Nanobody variants against the copper resistance protein CopC

The target was copper resistance protein CopC from an Oxalobacteraceae bacterium.

Target sequence: MNYFSFKRIFTIAAATLLASLAQLSWAHAVLQKSSPASNAVLSAAPKEIRTAFNEALEAAFSTITVSDDIGKMVATAKSNVDPADPKAMSLALPPMTAGRYHVKWTAVTVDGHRTHGTYTFSVRK

Starting nanobody, numbered sequentially along the chain: QVQLQESGGGLVQAGGSLRLSCAKSGRFSFLKATGWFRQAPGKEREFVAAIQEEGGKTNYADSVKGRFTILRDKGMNTAYLQMNSLEPEDTAVYYCAATLDDDIPDGDEFFWGQGTQVTVSS

Predicted structure:
Amino acid sequence: MNYFSFKRIFTIAAATLLASLAQLSWAHAVLQKSSPASNAVLSAAPKEIRTAFNEALEAAFSTITVSDDIGKMVATAKSNVDPADPKAMSLALPPMTAGRYHVKWTAVTVDGHRTHGTYTFSVRK
Amino acid sequence: QVQLQESGGGLVQAGGSLRLSCAKSGRFSFLKATGWFRQAPGKEREFVAAIQEEGGKTNYADSVKGRFTILRDKGMNTAYLQMNSLEPEDTAVYYCAATLDDDIPDGDEFFWGQGTQVTVSS
Repeated sequence: MNYFSFKRIFTIAAATLLASLAQLSWAHAVLQKSSPASNAVLSAAPKEIRTAFNEALEAAFSTITVSDDIGKMVATAKSNVDPADPKAMSLALPPMTAGRYHVKWTAVTVDGHRTHGTYTFSVRK
Repeated sequence: QVQLQESGGGLVQAGGSLRLSCAKSGRFSFLKATGWFRQAPGKEREFVAAIQEEGGKTNYADSVKGRFTILRDKGMNTAYLQMNSLEPEDTAVYYCAATLDDDIPDGDEFFWGQGTQVTVSS
């Protein structure tokens, strides 16, 4: 067995193992899109928040909330994972006044892994 | 702040029944949802069932609909998973899970139990 062939086999095996580990790390939910978009400035108050993720979500543990710029919660309804598209969840919004709003999301995948994040949007005066 | 302790796992023959319990302690009155996940050997962990604490709405994985029922007691300090018509494919470690209401401002809001083994023999 020559030295060169052994190094190639070891290198290939190491690369495939690393690729497998990278795929395992992608089980986390990542926010791909939102409506309103992050940092959007809207001329009309939105009627819903809609978020889209790379992974299917579990409905009871996944959530969206919205607060105003003094920290008061806006939405009175619970968020919902779309039964026709379990990578998406939405929150119906009440009538909203002009101002800056903070969206907080928590996404739980079917394997129980939890991620969270925040973003903002504004409604023009 | 919330501890979850599962019990009721064991060995059962196919077609049999088991009831799992998840005892909650600590500050559990602020939970948003309680549920069950499972992990079979060599498989990914999967969702089984959940109950929303407000309103009591339940969700089930398709693989268990009609066979499993999530329940809770009046004090809401114990959740149950009634498992009927068990199949060998239900063999797994079952985990209780819970999350806090989004109104709670602190840290990590997701809790797991340590798991209980369910083994269904053919």

All structures were predicted, and each outcome came from comparing computed interface scores, with nothing measured.

Variant 1. K32A shortened a CDR1 lysine that had hydrogen-bonded to target Thr63. The variant ranked higher than the starting design and became the current lead. Ala32 made no lasting contact, while binder Phe47, in the framework, gained packing against target Phe61. The lost hydrogen bond was apparently dispensable, and the new aromatic contact may have outweighed it.

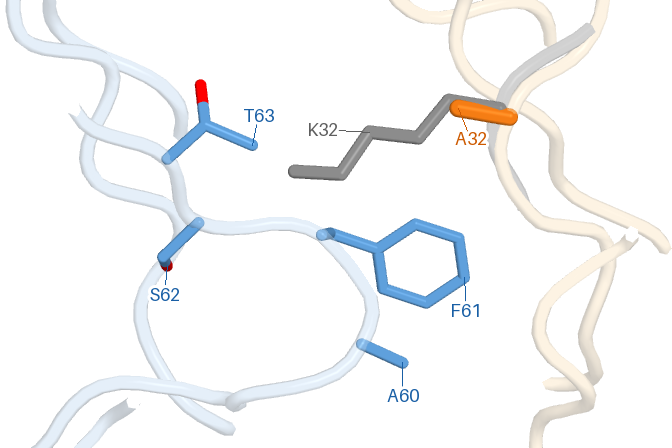
K32A beside target Ala60, Phe61, Ser62 and Thr63, with the old side chain gray, the new one orange and target residues blue. Each close-up shows one of several predicted models, with close polar atoms joined by dashes; only those that persist from model to model count as bonds in the text.

Variant 2. A32K+F110L restored lysine where alanine had no stable contact and replaced a CDR3 phenylalanine that had rested on target Phe61, Val108 and Arg114. The calculation favored the pair, and both were kept. Lys32 only grazed target Ala60 through Thr63, Leu110 still packed against Phe61 and Val108, and binder Phe47 exchanged its packing on target Phe61 for Val110. This design differed from the start only by F110L, so leucine earned the gain over the start, perhaps by fitting the hydrophobic patch more easily than a rigid ring.

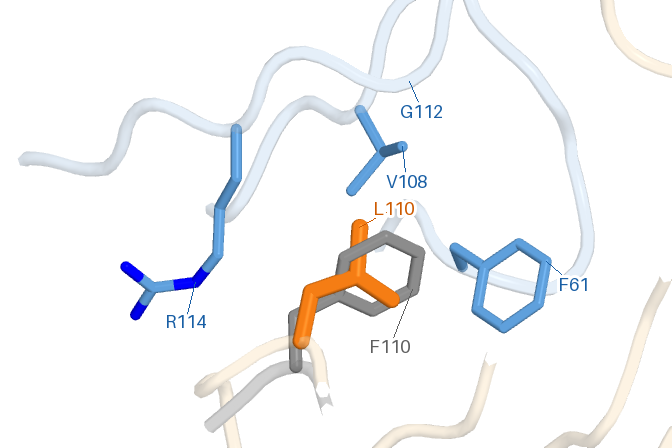
F110L with target Phe61, Val108, Gly112 and Arg114.

Variant 3. Q52N+L110I altered CDR2 Gln52, which had lain against target Ala60, and binder Leu110, which had met target Phe61 and Val108. It ranked worse than the current lead and was dropped. Asn52 hardly reached Ala60, while Ile110 kept the leucine's partners and added target Arg114. Binder Ala33 and Ala50 both lost their packing on Phe61. That loosening may explain the decline, though neither substitution was tested alone.

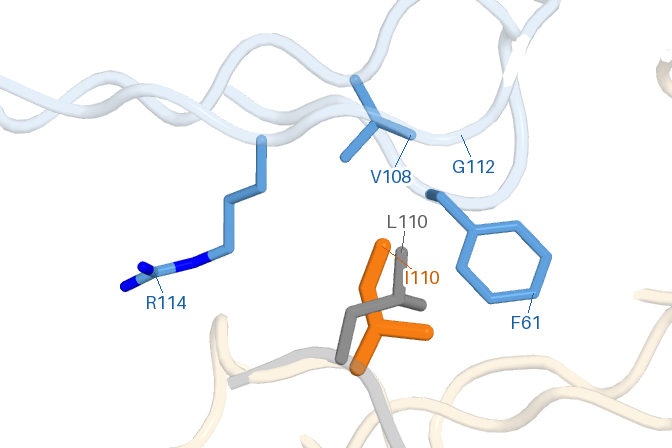
L110I among target Phe61, Val108, Gly112 and Arg114.

Variant 4. A50L+K57Q changed CDR2 at Ala50, which had packed against target Phe61, and Lys57, which had brushed target Asn80. The result was far inferior by the score, and the current lead stayed. No reliable binding pose was predicted. Leucine may have been too large for the space beside Phe61, but a contribution from K57Q could not be excluded.

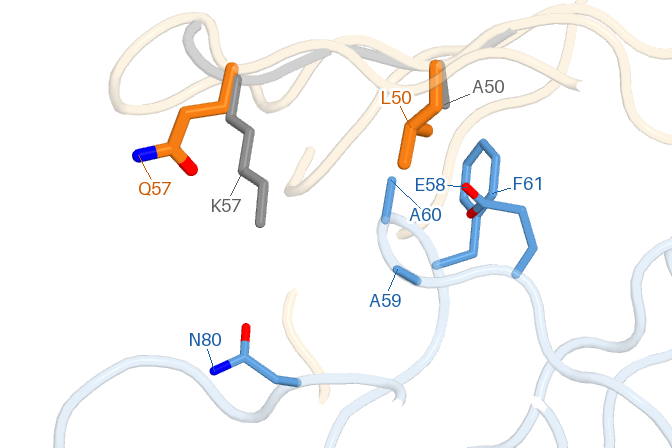
A50L+K57Q overlaid on the earlier design's pose, with target Glu58, Ala59, Ala60, Phe61 and Asn80.

Variant 5. A33L+E54W enlarged CDR1 Ala33, which had sat against target Ala60 and Phe61, and CDR2 Glu54, which had been in marginal contact with target Lys78. This variant ranked far lower and was set aside. It could not be placed on the target with confidence. Crowding near Phe61 and loss of a negative charge near Lys78 were both plausible causes.

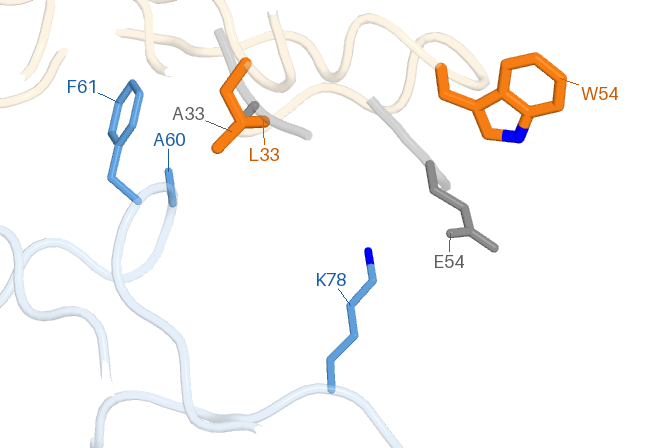
A33L+E54W with target Ala60, Phe61 and Lys78.

Variant 6. E109W replaced a CDR3 glutamate that only skimmed target Arg114 in the current lead. The substitution was predicted to be very harmful and was not kept. The binder's placement became uncertain, which so faint a contact did little to explain. Glu109 had formed salt bridges with target Lys104 and Arg114 in the starting design, so a bulky neutral ring may have suited this positive patch poorly or disturbed the loop.

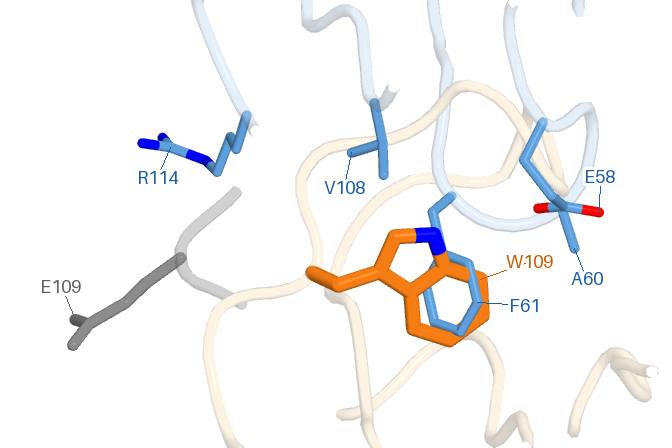
E109W superimposed on the earlier design's pose, with target Glu58, Ala60, Phe61, Val108 and Arg114.

Variant 7. G35N+E54D added a side chain at CDR1 Gly35, which had lightly touched target Phe61, and shortened binder Glu54, at the edge of target Lys78. The calculation strongly disfavored the pair, leaving the current lead in place. No dependable pose emerged. Since aspartate preserved the charge, a polar amide crowded against Phe61 seemed the likelier cause, although the effects were not separated.

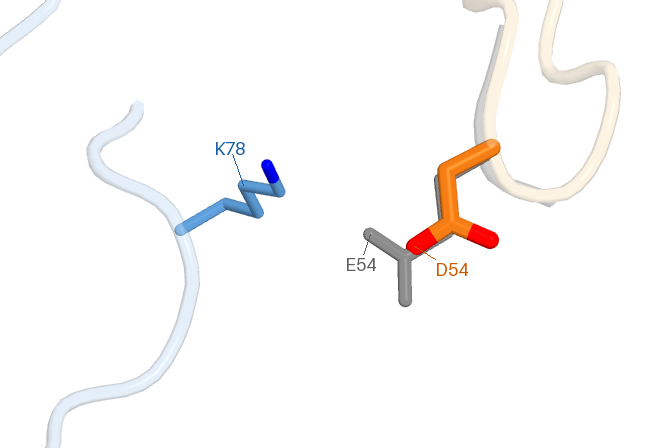
E54D laid over the earlier design's pose, with target Lys78.

Variant 8. K32I+Q52R replaced binder Lys32, loosely touching target Ala60 through Thr63, and binder Gln52, packed against Ala60. It ranked better and became the current lead. Ile32 merely grazed Thr63, but Arg52 hydrogen-bonded to the target backbone at Ala59, Ala60, Ser62, Ala77 and Ser79. Binder Thr99 gained a hydrogen bond to target Arg114, while binder Asp102 lost its bond to Thr63 and its packing on target Thr65. Arginine can reach and donate hydrogen bonds to several carbonyls at once, a plausible source of the gain, though K32I may have shared in it.

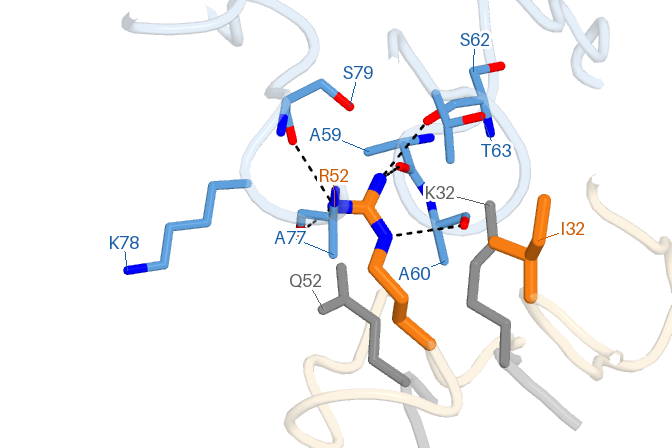
K32I+Q52R with target Ala59, Ala60, Ser62, Thr63, Ala77, Lys78 and Ser79.

Variant 9. G107A added a methyl group to a CDR3 glycine whose backbone had hydrogen-bonded to target Arg114. It was predicted to be harmless but brought no advantage, so glycine stayed. The backbone bond persisted, and binder Glu54 gained packing on target Lys78. A contact made through the main chain was presumably indifferent to so small an addition.

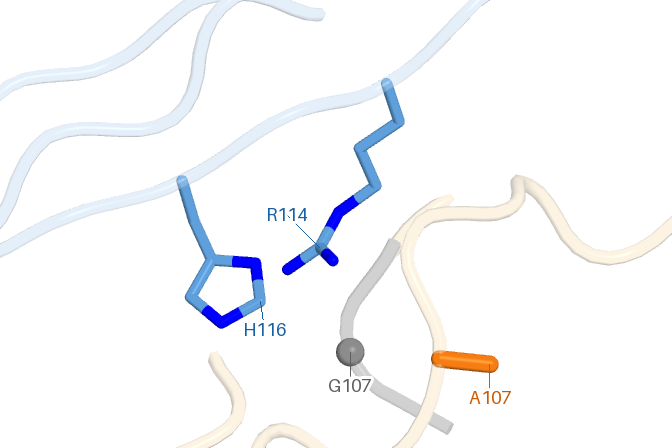
G107A beside target Arg114 and His116.

Variant 10. T99I+L110I changed two CDR3 residues. Thr99 had packed against target Phe61 and hydrogen-bonded to Arg114, and Leu110 had contacted target Phe61, Val108, Gly112 and Arg114. The ranking was essentially unchanged, and the pair was not adopted. Both isoleucines met Phe61, but the hydrogen bond and the Gly112 contact disappeared. New packing by binder Ile32 on target Thr63, and by binder Ala33 and Arg52 on target Ala60, may have offset these losses.

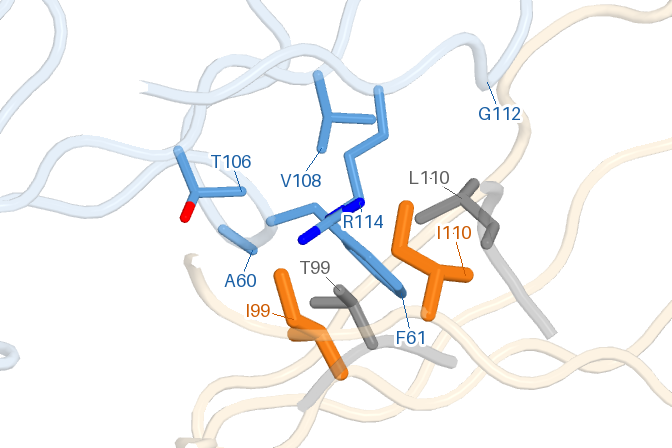
T99I+L110I with target Ala60, Phe61, Thr106, Val108, Gly112 and Arg114.

Variant 11. N59W replaced a CDR2 asparagine that had hydrogen-bonded to target Glu58. It ranked lower than the current lead and was discarded. Trp59 lay against target Ala59 and Ala60 instead. Binder Arg52 lost its bond to the backbone of target Ser79, and binder Phe47 shifted its packing from target Val110 to Phe61. The added nonpolar surface apparently did not repay the lost hydrogen bonds.

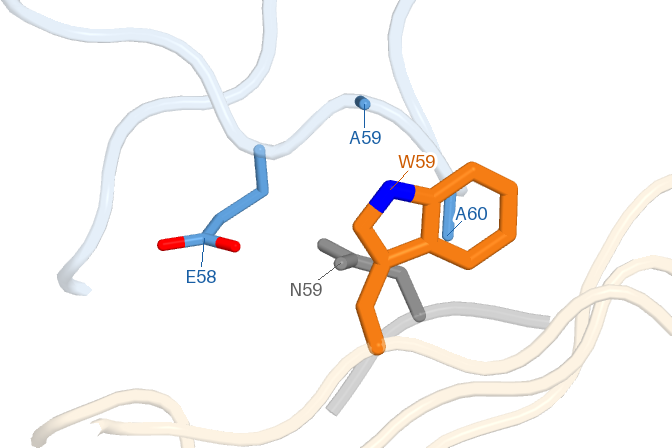
N59W near target Glu58, Ala59 and Ala60.

Variant 12. D106T removed a negative charge from a CDR3 position with no persistent target contact. The variant ranked about level with the current lead, which was retained. Thr106 just reached target Arg114, and binder Arg52 added packing on target Ala60. Position 106 was probably too peripheral for this exchange to matter.

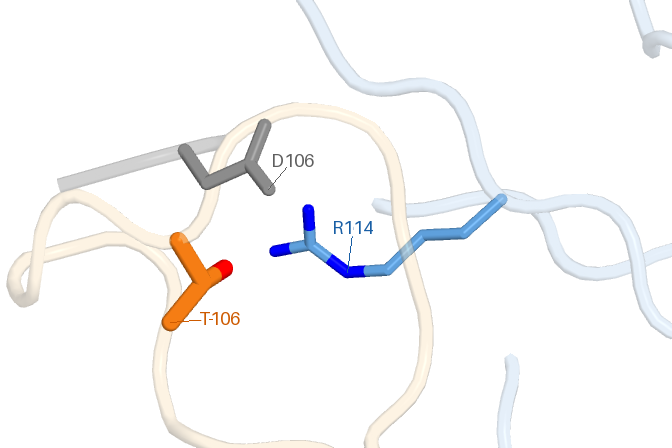
D106T with target Arg114.

Variant 13. I32Y+T99I replaced binder Ile32, in slight contact with target Thr63, and binder Thr99, which had met target Phe61 and hydrogen-bonded to Arg114. The combination was superior by the score and was carried forward. Tyr32 packed against Thr63, and Ile99 kept the Phe61 contact without the hydrogen bond. Binder Glu54 formed a salt bridge with target Lys78, while binder Leu110 lost its packing on target Val108 and Gly112. T99I had brought no gain in variant 10, which hinted that tyrosine's longer reach mattered, but L110I could have masked a benefit there.

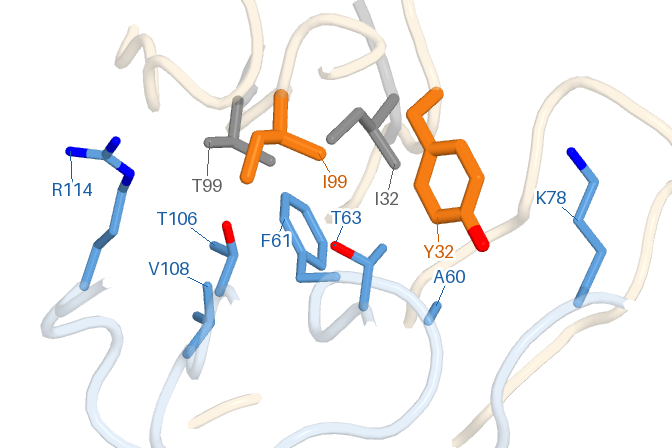
I32Y+T99I with target Ala60, Phe61, Thr63, Lys78, Thr106, Val108 and Arg114.

Variant 14. A33K+D102G changed binder Ala33, nestled against target Ala60 and Phe61, and CDR3 Asp102, which had both packed against and hydrogen-bonded to target Thr65. It ranked much worse, and neither substitution was kept. Lys33 contacted Ala60 and bonded to its backbone but did not pack on Phe61, and binder Arg52 lost its bonds to target Ala59 and Ala60. Gly102 gave up Thr65 and bonded through its backbone to target Lys104. The new lysine may have competed with Arg52, and glycine may also have loosened CDR3.

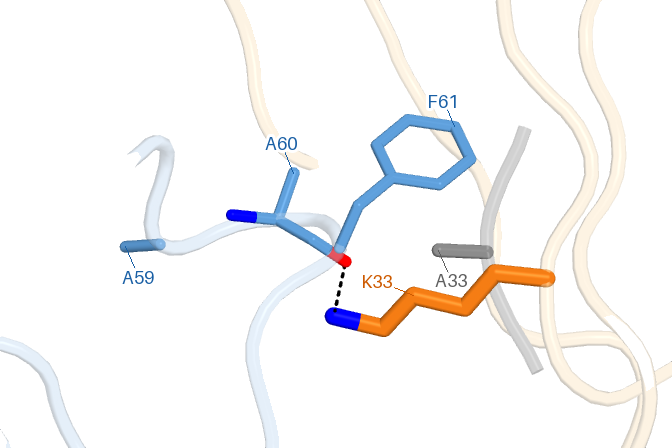
A33K beside target Ala59, Ala60 and Phe61.

Variant 15. Y32L+G35N altered CDR1 at Tyr32, which had rested on target Thr63, and Gly35, on the fringe of target Phe61. The pair was heavily disfavored by the calculation and dropped. The prediction settled on no trustworthy pose. G35N had accompanied the same result in variant 7, suggesting little room for an amide there, although it was never tried alone.

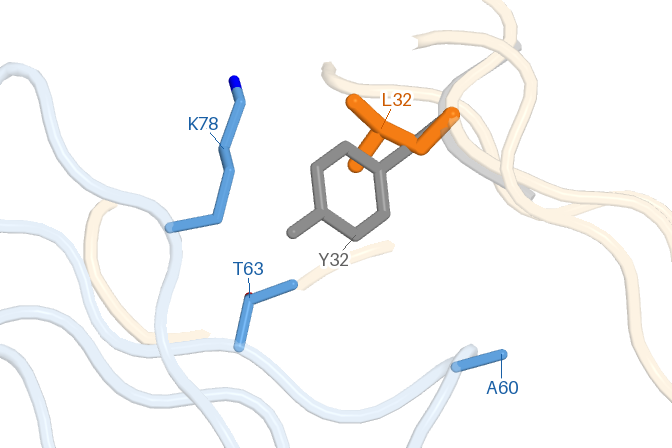
Y32L placed on the earlier design's pose, with target Ala60, Thr63 and Lys78.

Variant 16. R52L+L110I replaced binder Arg52, bonded to the target backbone at Ala59, Ala60, Ser62 and Ser79, and binder Leu110, packed against target Phe61 and Arg114. It ranked far lower, so the current lead stood. The modelled complex was too uncertain to assign contacts. A leucine side chain cannot donate hydrogen bonds, and L110I had been tolerated alongside T99I in variant 10, so losing arginine was the more probable cause.

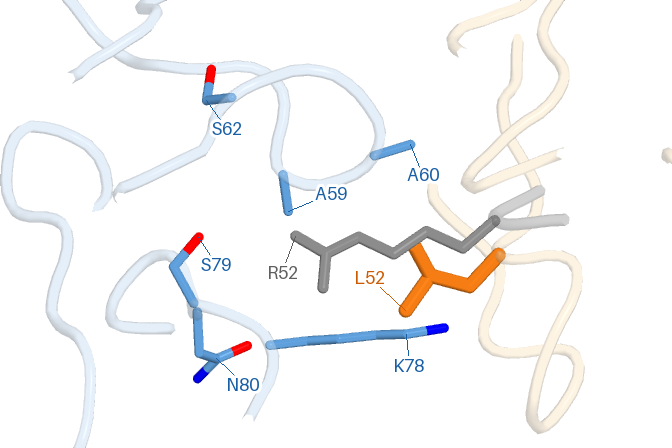
R52L with target Ala59, Ala60, Ser62, Lys78, Ser79 and Asn80.

The best design overall was variant 13, which differed from the start by K32Y+Q52R+T99I+F110L. It ranked far higher than the starting nanobody, and its interface was predicted with confidence.

Final sequence: QVQLQESGGGLVQAGGSLRLSCAKSGRFSFLYATGWFRQAPGKEREFVAAIREEGGKTNYADSVKGRFTILRDKGMNTAYLQMNSLEPEDTAVYYCAAILDDDIPDGDELFWGQGTQVTVSS

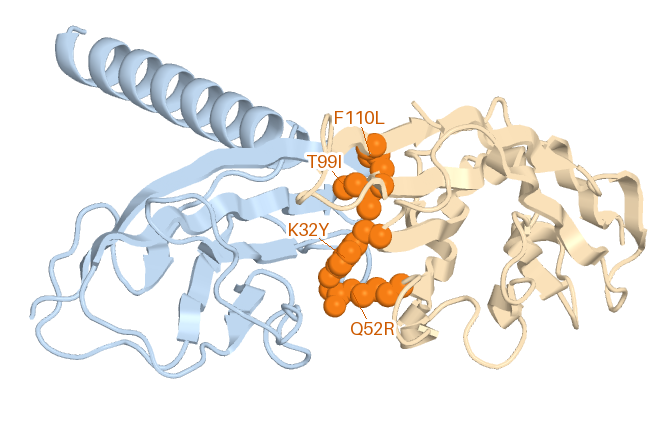
The whole final complex, with the target pale blue, the binder pale orange and side chains that differ from the start as orange spheres.

The predictions favored a binder that surrounded target Phe61 with closely fitted nonpolar side chains: small alanines at binder positions 33, 50 and 97, an aromatic Phe37, and aliphatic Ile99 and Leu110. The framework extended this surface, with binder Phe47 on target Glu58 and Val110 and binder Trp112 on target Gly112. The best-ranked designs had arginine at binder position 52, a long hydrogen-bond donor reaching the target backbone around Ala59 to Ser62 and at Ser79. Binder position 32 accepted varied residues and ended as a tyrosine against target Thr63.

Around this core, the favored design used complementary polar groups. Binder Glu54 paired with target Lys78, and binder Asp108 with target Lys104 and Arg114. Binder Lys57, Asn59 and Asp102 hydrogen-bonded to target Asn80, Glu58 and Thr65, respectively. Modest changes at binder positions 106 and 107 made little difference. The predictions argued against tryptophan at binder positions 59 and 109 and, on the evidence of paired substitutions only, against shortening residue 52 or enlarging Ala33, Gly35 or Ala50 beside the target's Phe61.